# An antibody interface on the strands of a Lipo-like protein

A phenylalanine projected from a strand of the target, the Lipo-like protein from Oscillatoriaceae, offering an aromatic ring among aliphatic and polar side chains. An antibody Fv was modelled against this surface and the adjoining loops. Every effect on binding described here, like every structure, was predicted by computation and not measured.

Target sequence: MKTIGSVLAIALSTAALINSTTAIAQSPTTATQFSSVSGTVTYRQRIALPPNALVQVQLQDTSKQDTAAVVIGEQIIPTQGRQVPFPFEINYNSNTINPRNTYTVQARIFVDNKLSFINTNSYPVITNGNPNKVEIVVNQVGSSRQPR

Starting antibody: VH: DVQLQESGPSLVKPSQTLSLTCSVTGDSIELYLWSWIRKFPGNRLEYMGYVFDPTFKVYNPSLKSRISITRDTSKNQYYLDLNSVTTEDTATYYCANGNLEYWGQGTLVTVSA VL: DIVLTQSPATLSVTPGNSVSLSCRASQSIRTFLHWYQQKSHESPRLLIKYATTLESGIPSRFSGSGSGTDFTLSINSVETEDFGMYFCQQSFDLPYTFGGGTKLEIK

Folding the sequences together gives this model.
Amino acid sequence: MKTIGSVLAIALSTAALINSTTAIAQSPTTATQFSSVSGTVTYRQRIALPPNALVQVQLQDTSKQDTAAVVIGEQIIPTQGRQVPFPFEINYNSNTINPRNTYTVQARIFVDNKLSFINTNSYPVITNGNPNKVEIVVNQVGSSRQPR
Amino acid sequence: DVQLQESGPSLVKPSQTLSLTCSVTGDSIELYLWSWIRKFPGNRLEYMGYVFDPTFKVYNPSLKSRISITRDTSKNQYYLDLNSVTTEDTATYYCANGNLEYWGQGTLVTVSA
Amino acid sequence: DIVLTQSPATLSVTPGNSVSLSCRASQSIRTFLHWYQQKSHESPRLLIKYATTLESGIPSRFSGSGSGTDFTLSINSVETEDFGMYFCQQSFDLPYTFGGGTKLEIK
Repeated sequence: MKTIGSVLAIALSTAALINSTTAIAQSPTTATQFSSVSGTVTYRQRIALPPNALVQVQLQDTSKQDTAAVVIGEQIIPTQGRQVPFPFEINYNSNTINPRNTYTVQARIFVDNKLSFINTNSYPVITNGNPNKVEIVVNQVGSSRQPR
Repeated sequence: DVQLQESGPSLVKPSQTLSLTCSVTGDSIELYLWSWIRKFPGNRLEYMGYVFDPTFKVYNPSLKSRISITRDTSKNQYYLDLNSVTTEDTATYYCANGNLEYWGQGTLVTVSA
Repeated sequence: DIVLTQSPATLSVTPGNSVSLSCRASQSIRTFLHWYQQKSHESPRLLIKYATTLESGIPSRFSGSGSGTDFTLSINSVETEDFGMYFCQQSFDLPYTFGGGTKLEIK
């Protein structure tokens, strides 16, 4: 008997002990494998966020051009007076990753319930030689980009 | 001036889907979070959830898979669908912006056989 | 879920007197507590945000205090238009939750 170690309750982080009593449910056994995408979200403007600001970080499958991205994982970070940079870590089931697909991380910051910052650069991860750790820079939505 | 107005049926039968529309005037909904709240008989308020776009929605866990909140930016509207209603879903339903500063007038929905 | 307990359930007051309404949270919510007024057949109206900040257009006789778990809404010299329901709401954690309300009524 096996495969207790695949308990997704491991992500509980509840200080509950992980029972390690199984190795077995099937033969051949496919174990669930978790990996993570991590990093930080920041912006370069010298703007303090109000306490109600929210940071959303999403790991997405962006392989299909004409459809909404498929959300693989997500972290919502209430800022609560904290300021950039915001660390994040998104766990995912590595068995669901298709090596031919494109996976990216998107970050958004909402200020007073309005989308106020979003990354304008792509942050590819996981596949095609891309890293699992990224430092995301977001920019103000609708900010001027007119050169002087 | 942002204004919100709920519309939809005032009577829904048990096991049906409750569907409401919030029409927003005075500004575009596109860049904002939008909420639904309900008030039960006896003055208990319950936050139901919010929507931004198809990839960013947050629902009260008490409503689990029964709730869907969607939007249509071309009509400047967002919507509540609550599946499999019972008499316990009888309430006044409010739409509001994401930080609950601006509220619609509310619409009473009665769930009755 | 974070539980907000409001007391008293009903508060009777003669206009011109001052009152205080209590909201207690089941855990610390820092200053992420908001106060609403709701009169009969109206939608809720935001009075105080983040425990102490008066919303624009709200009379200065309203004030809020507290942090952590214990919060107070004060109304100095209650006016006849102030009668109705008062709710606290927390925005510290999802789902947002409301208190059970305090009914302010004429004595």

Each trial was compared with the reference, meaning the best design up to that point. Antibody residues are labelled heavy-chain or light-chain and numbered sequentially along each chain, without a standard antibody numbering scheme.

In the starting model, heavy-chain Leu33, Phe52 and Phe56 gathered around that ring, target Phe110, while heavy-chain Asp53 formed a salt bridge with target Arg108. CDR-H1 ran alongside target Asn113, Lys114 and Leu115, and the light chain met the loops bearing target Pro51 and Gln80.

## The heavy chain over the target's strands

Trial 1 changed heavy-chain Leu33 to Ser and Phe52 to Arg, a pair predicted to be severely damaging. Both original side chains had rested against target Phe110, with the leucine also reaching target Asn113 and the phenylalanine target Leu115. The variant could not be placed reliably, so its contacts were unknown. A small hydroxyl group and a positive charge were probably poor partners for a nonpolar patch, although their effects could not be separated.

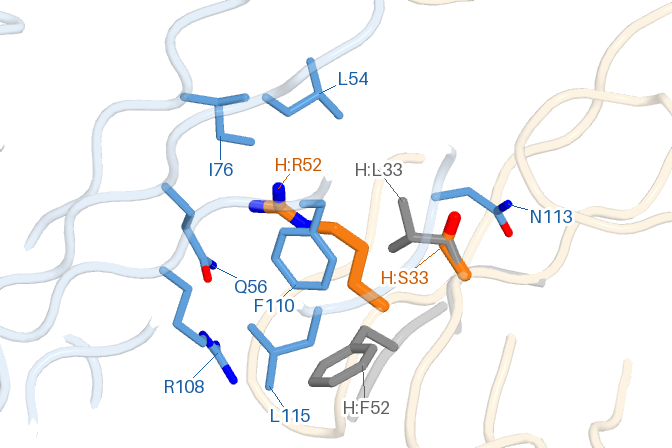
Heavy-chain Leu33 to Ser and Phe52 to Arg are overlaid on the reference pose, with old side chains in gray, new ones in orange and target residues, including Phe110, Asn113 and Leu115, in blue. The close-ups each come from a single predicted structure, whose polar contacts are dashed; the description keeps to bonds found in a majority of the models.

In trial 2, heavy-chain Tyr50 to Phe was predicted to be advantageous. The tyrosine had only grazed target Leu54, whereas the phenylalanine settled against it, suggesting that a ring without a hydroxyl better suited this aliphatic neighbour. Elsewhere, heavy-chain Thr55 gained a backbone hydrogen bond to target Gln56. Light-chain Tyr50 exchanged its interactions with target Asn52 for contact with Pro51, and light-chain Arg30 lost its packing against target Gln80. This variant became the reference.

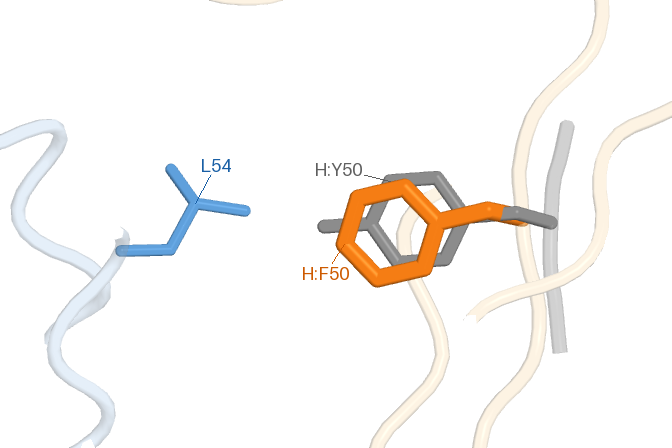
Heavy-chain Tyr50 to Phe is shown beside target Leu54.

Trial 3 combined heavy-chain Leu33 to Phe with Asp53 to Gln and was predicted to be highly damaging. The leucine had fitted against target Phe110 and Asn113, and the aspartate had paired with target Arg108. No dependable arrangement emerged for the variant. Neutral glutamine could not have preserved a salt bridge, and the larger ring may have crowded its neighbours, but either mutation could have caused the loss.

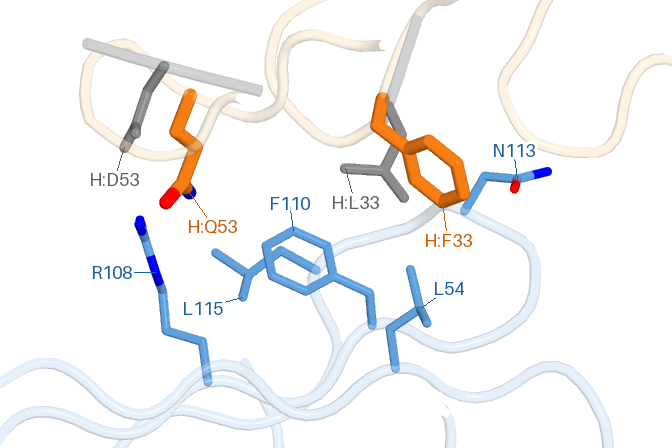
Heavy-chain Leu33 to Phe and Asp53 to Gln are superimposed on the reference pose near target Arg108, Phe110 and Asn113.

Heavy-chain Phe52 to Leu, heavy-chain Asp53 to Pro and light-chain Asp93 to Asn made up trial 4, whose predicted effect was strongly damaging. In the reference, the phenylalanine lay against target Arg108, Phe110 and Leu115, next to the salt bridge, while the light-chain aspartate merely brushed target Pro78 and Gln80. The variant's position was uncertain. Proline removed the charge facing the arginine and may also have distorted CDR-H2, though no single mutation could be blamed.

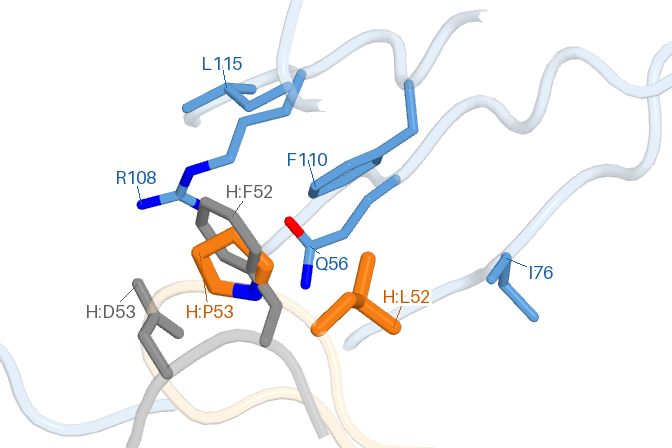
Heavy-chain Phe52 to Leu and Asp53 to Pro appear with target Arg108, Phe110 and Leu115.

## CDR-H1 and the neighbouring rings of CDR-H2

Trial 5 changed heavy-chain Leu31 to Asp, which was predicted to be tolerated, with essentially no change in binding. Aspartate gave up the leucine's packing against target Leu115 but kept the backbone-to-backbone hydrogen bond to it, along with contact with target Lys114. The main chain therefore seemed to matter more here than a hydrophobic side chain, although the nearby lysine's charge may have offered some compensation. The mutation was not carried forward.

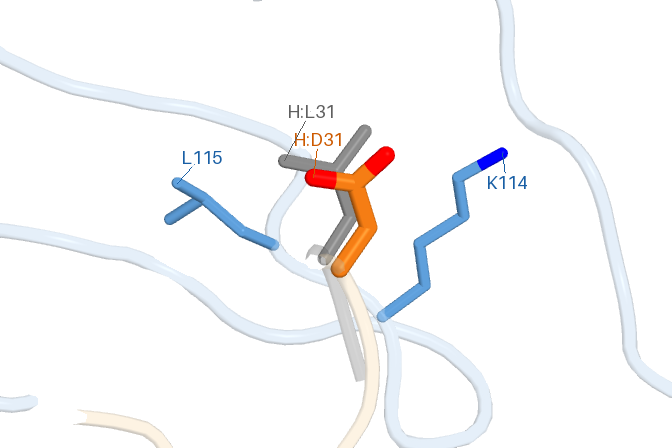
Heavy-chain Leu31 to Asp is drawn alongside target Lys114 and Leu115.

For trial 6, heavy-chain Tyr32 to Arg and Phe56 to Gly were together predicted to be very damaging. The tyrosine had leaned on target Lys114, and the phenylalanine had spanned target Gln56, Ile76 and Phe110. Without a trustworthy model of the new complex, the cause remained open. Arginine might have been repelled by the lysine, while glycine would have left a nonpolar surface uncovered and made the loop more flexible.

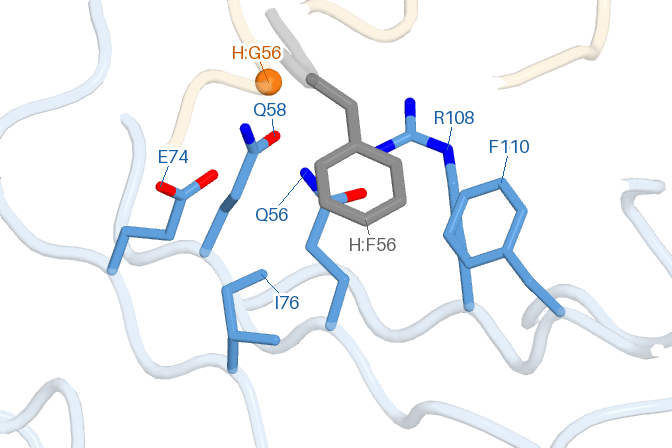
Heavy-chain Phe56 to Gly is shown with target Gln56, Ile76 and Phe110.

A single mutation, heavy-chain Leu33 to Trp, was predicted in trial 7 to be severely damaging. Tryptophan retained the contacts with target Phe110 and Asn113, including the main-chain hydrogen bond, and also reached target Leu54. Heavy-chain Phe56 gained contact with that leucine too, and light-chain Tyr50 regained its hydrogen bond to target Asn52. However, heavy-chain Phe50 lost its packing against target Leu54, and heavy-chain Asn99 lost both packing and a hydrogen bond with target Asn113. The bulky indole apparently made its new contact at the expense of its neighbours' fit.

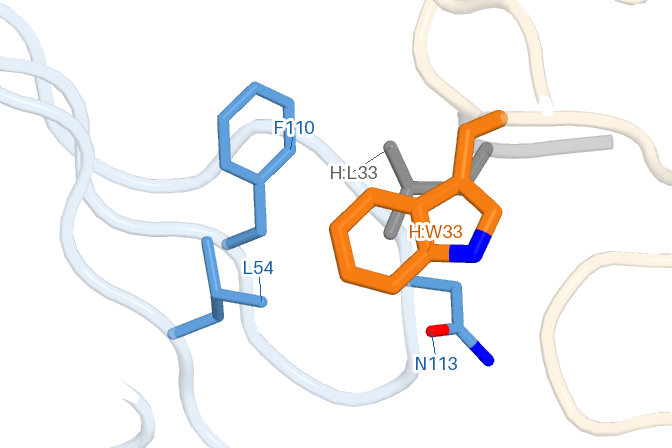
Heavy-chain Leu33 to Trp appears among target Leu54, Phe110 and Asn113.

Trial 8 paired heavy-chain Phe52 to Arg with Phe56 to Leu, and the prediction was a heavily damaging effect. The original rings had shared target Phe110 and extended to target Leu115 and Ile76, respectively. New contacts could not be assigned with confidence. Introducing a charge close to target Arg108 while shrinking the adjacent hydrophobic side chain plausibly disrupted this cluster.

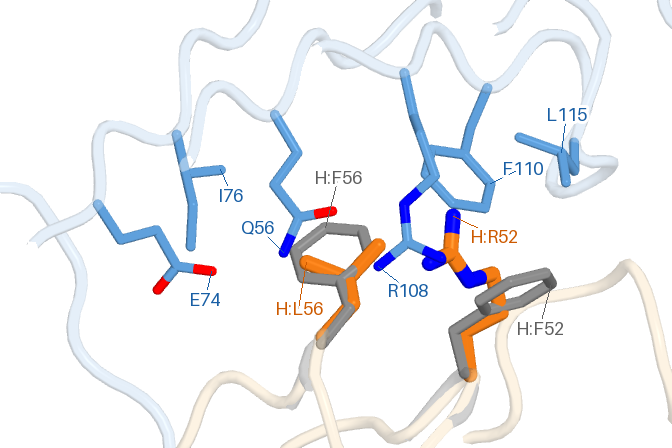
Heavy-chain Phe52 to Arg and Phe56 to Leu are laid over the reference pose beside target Ile76, Arg108, Phe110 and Leu115.

## The target loops around Gln80 and Asn113

In trial 9, heavy-chain Glu101 to Asp and light-chain Arg30 to Lys were jointly predicted to be advantageous. Neither acidic residue made a persistent contact with the target, and lysine formed a hydrogen bond to the backbone of target Gln80 just as arginine had. The contacts did not explain the improvement. Both charge-preserving mutations entered the reference.

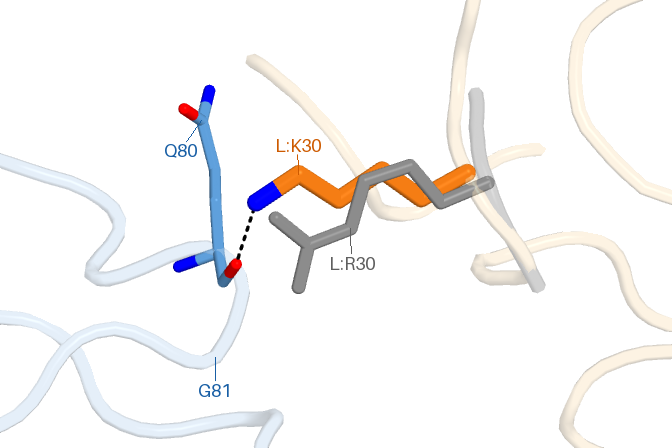
Light-chain Arg30 to Lys is shown next to target Gln80 and Gly81.

Trial 10 introduced heavy-chain Tyr32 to Gly and light-chain Tyr96 to Asn, a combination predicted to be strongly damaging. Glycine scarcely reached target Asn113 and Lys114, which the ring had covered, and the light-chain position lost its glancing contact with target Leu54. Packing also disappeared between heavy-chain Leu31 and target Lys114, and between heavy-chain Phe50 and target Leu54. One or both tyrosines may thus have supported neighbouring residues. A new salt bridge from heavy-chain Asp27 to target Lys114 was evidently insufficient compensation.

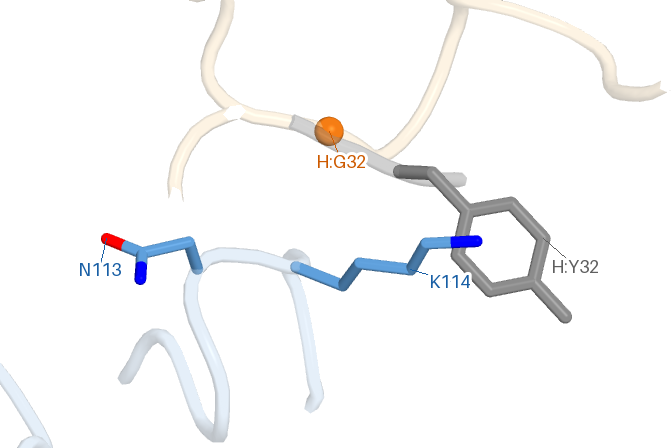
Heavy-chain Tyr32 to Gly is drawn with target Asn113 and Lys114.

Heavy-chain Tyr32 to Trp, in trial 11, was predicted to be tolerated, leaving the design about level with the reference. The indole lay against target Asn113 and Lys114 as the tyrosine had, suggesting that either broad ring could cover these side chains. Heavy-chain Gly98 gained a backbone hydrogen bond to target Asn113, while heavy-chain Asn99 lost its packing there. The reference kept tyrosine.

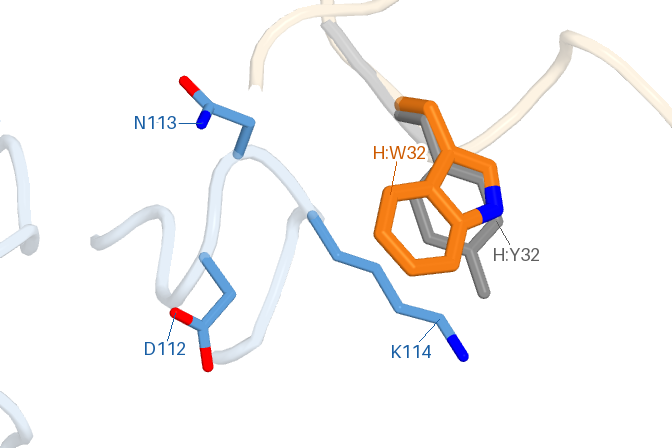
Heavy-chain Tyr32 to Trp appears beside target Asp112, Asn113 and Lys114.

## CDR-H2 between target Ile76 and Arg108

Trial 12 changed heavy-chain Phe52 to Ile and Phe56 to Leu, which was predicted to be highly damaging. Both rings around target Phe110 were gone, and the variant found no well-defined position on the target. Because the replacements were still nonpolar, hydrophobicity alone appeared insufficient. The reach or flat shape of phenylalanine probably mattered at one or both positions.

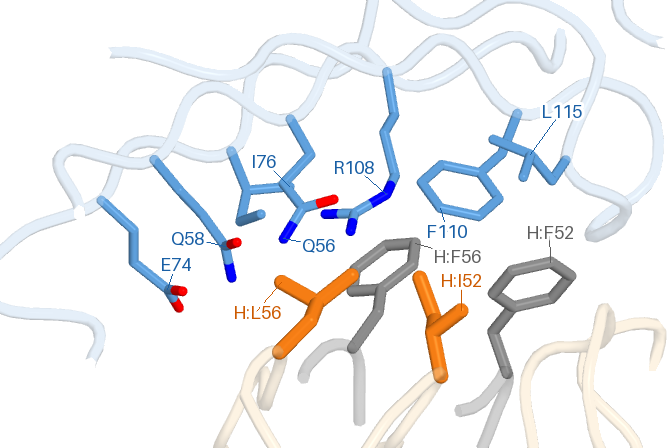
Heavy-chain Phe52 to Ile and Phe56 to Leu are shown with target Ile76, Arg108, Phe110 and Leu115.

With heavy-chain Thr55 to Ile and Phe56 to Tyr, trial 13 was predicted to be severely damaging. The threonine had made backbone hydrogen bonds to target Gln56 and Gln58, as well as a hydrogen bond to target Arg108. The modelled complex was too uncertain to show what survived. Isoleucine lacked a hydroxyl for these polar surroundings, while tyrosine added one to a ring that had adjoined target Ile76 and Phe110, so either could have been a mismatch.

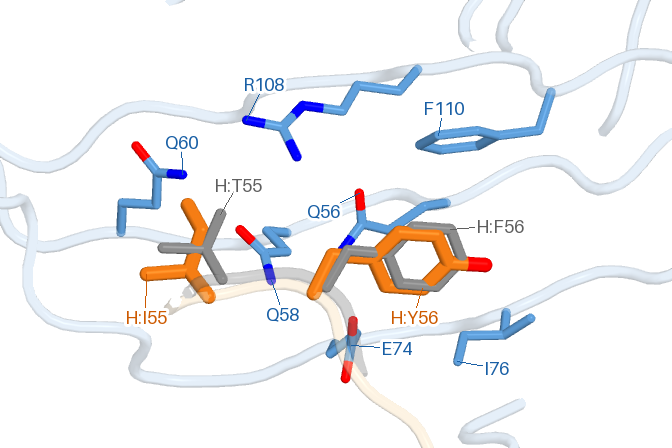
Heavy-chain Thr55 to Ile and Phe56 to Tyr appear near target Gln56, Gln58, Ile76, Arg108 and Phe110.

Trial 14 changed only heavy-chain Phe56 to Ser, with a very damaging predicted effect. Serine formed hydrogen bonds to target Gln56 and Arg108 in place of the ring's packing against target Gln56, Ile76 and Phe110. Heavy-chain Val58 picked up contact with the isoleucine, but heavy-chain Leu31 and Phe52 lost their packing against target Leu115 and Arg108, respectively. Hydrogen bonds, which must compete with water, seemed a poor exchange for buried aromatic surface here.

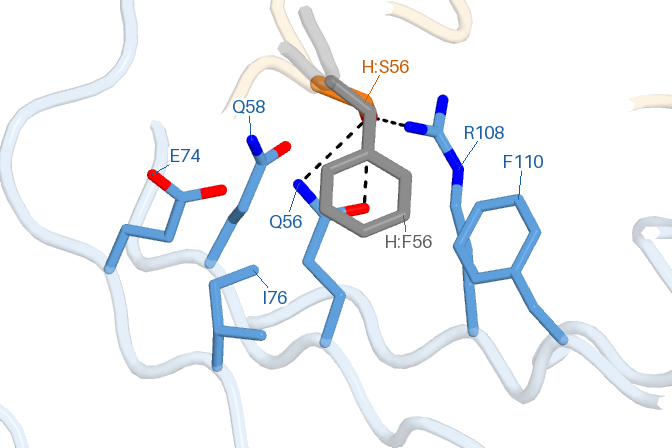
Heavy-chain Phe56 to Ser is drawn among target Gln56, Ile76, Arg108 and Phe110.

## CDR-H1, CDR-H3 and CDR-L1

Trial 15 brought together heavy-chain Leu31 to Met, heavy-chain Gly98 to Tyr and light-chain Phe32 to Tyr, and was predicted to be advantageous. Methionine preserved the leucine's interactions with target Lys114 and Leu115. Where glycine had hardly met target Asn113, heavy-chain Tyr98 lay against both that residue and target Leu54 and made a backbone hydrogen bond to the asparagine, which heavy-chain Asn97 now contacted as well. Light-chain Tyr32 stayed against target Pro51 and Gln80 while adding hydrogen bonds to the backbone of target Pro51 and Gly81. Filling unused space and engaging backbone groups could both have helped, but the gain belonged to the set, which was carried forward whole.

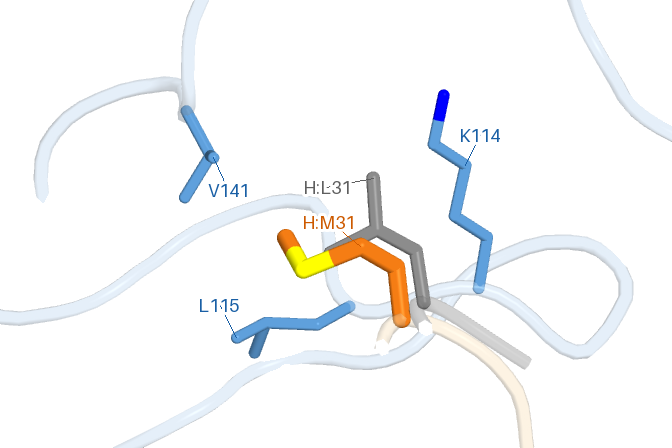
Heavy-chain Leu31 to Met is shown with target Lys114, Leu115 and Val141.

## The interface as a whole

The design from trial 15 was the best overall and was predicted to be far better than the start. It carried heavy-chain Leu31 to Met, Tyr50 to Phe, Gly98 to Tyr and Glu101 to Asp, with light-chain Arg30 to Lys and Phe32 to Tyr. Its interface was modelled with confidence.

Final antibody: VH: DVQLQESGPSLVKPSQTLSLTCSVTGDSIEMYLWSWIRKFPGNRLEYMGFVFDPTFKVYNPSLKSRISITRDTSKNQYYLDLNSVTTEDTATYYCANYNLDYWGQGTLVTVSA VL: DIVLTQSPATLSVTPGNSVSLSCRASQSIKTYLHWYQQKSHESPRLLIKYATTLESGIPSRFSGSGSGTDFTLSINSVETEDFGMYFCQQSFDLPYTFGGGTKLEIK

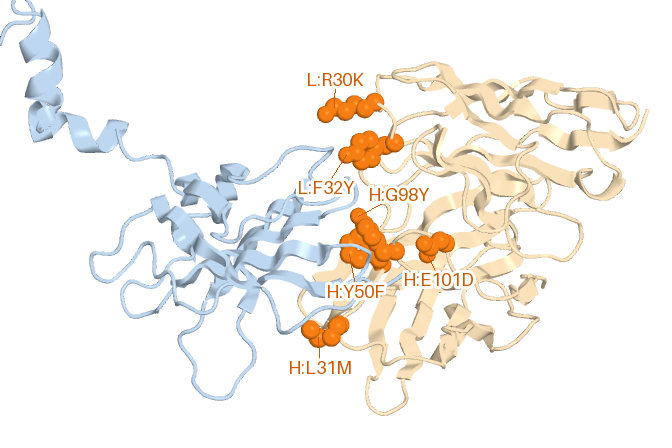
The whole final complex is shown with the target in pale blue, the antibody in pale orange and side chains that differ from the start as orange spheres.

The predictions favored a closely fitted nonpolar cluster over target Leu54, Ile76, Phe110 and Leu115, supplied by heavy-chain Leu33, Phe50, Phe52 and Phe56. Beside it, they favored keeping heavy-chain Asp53 and Thr55 as partners for target Arg108. The evidence for heavy-chain positions 52, 53 and 55 was less direct, since they changed only in combination with other mutations.

Along target Asn113 to Leu115, the favored designs kept their main-chain hydrogen bonds, with a broad ring at heavy-chain position 32 and more freedom at position 31. The best also placed heavy-chain Tyr98 against target Leu54 and Asn113, and offered the backbone of the target's loops hydrogen bonds from light-chain Lys30 and Tyr32.

The predictions argued against a bulky ring at heavy-chain position 33, against small, charged or aliphatic replacements for heavy-chain Phe52 and Phe56, and against new contacts gained by sacrificing the fit around target Phe110.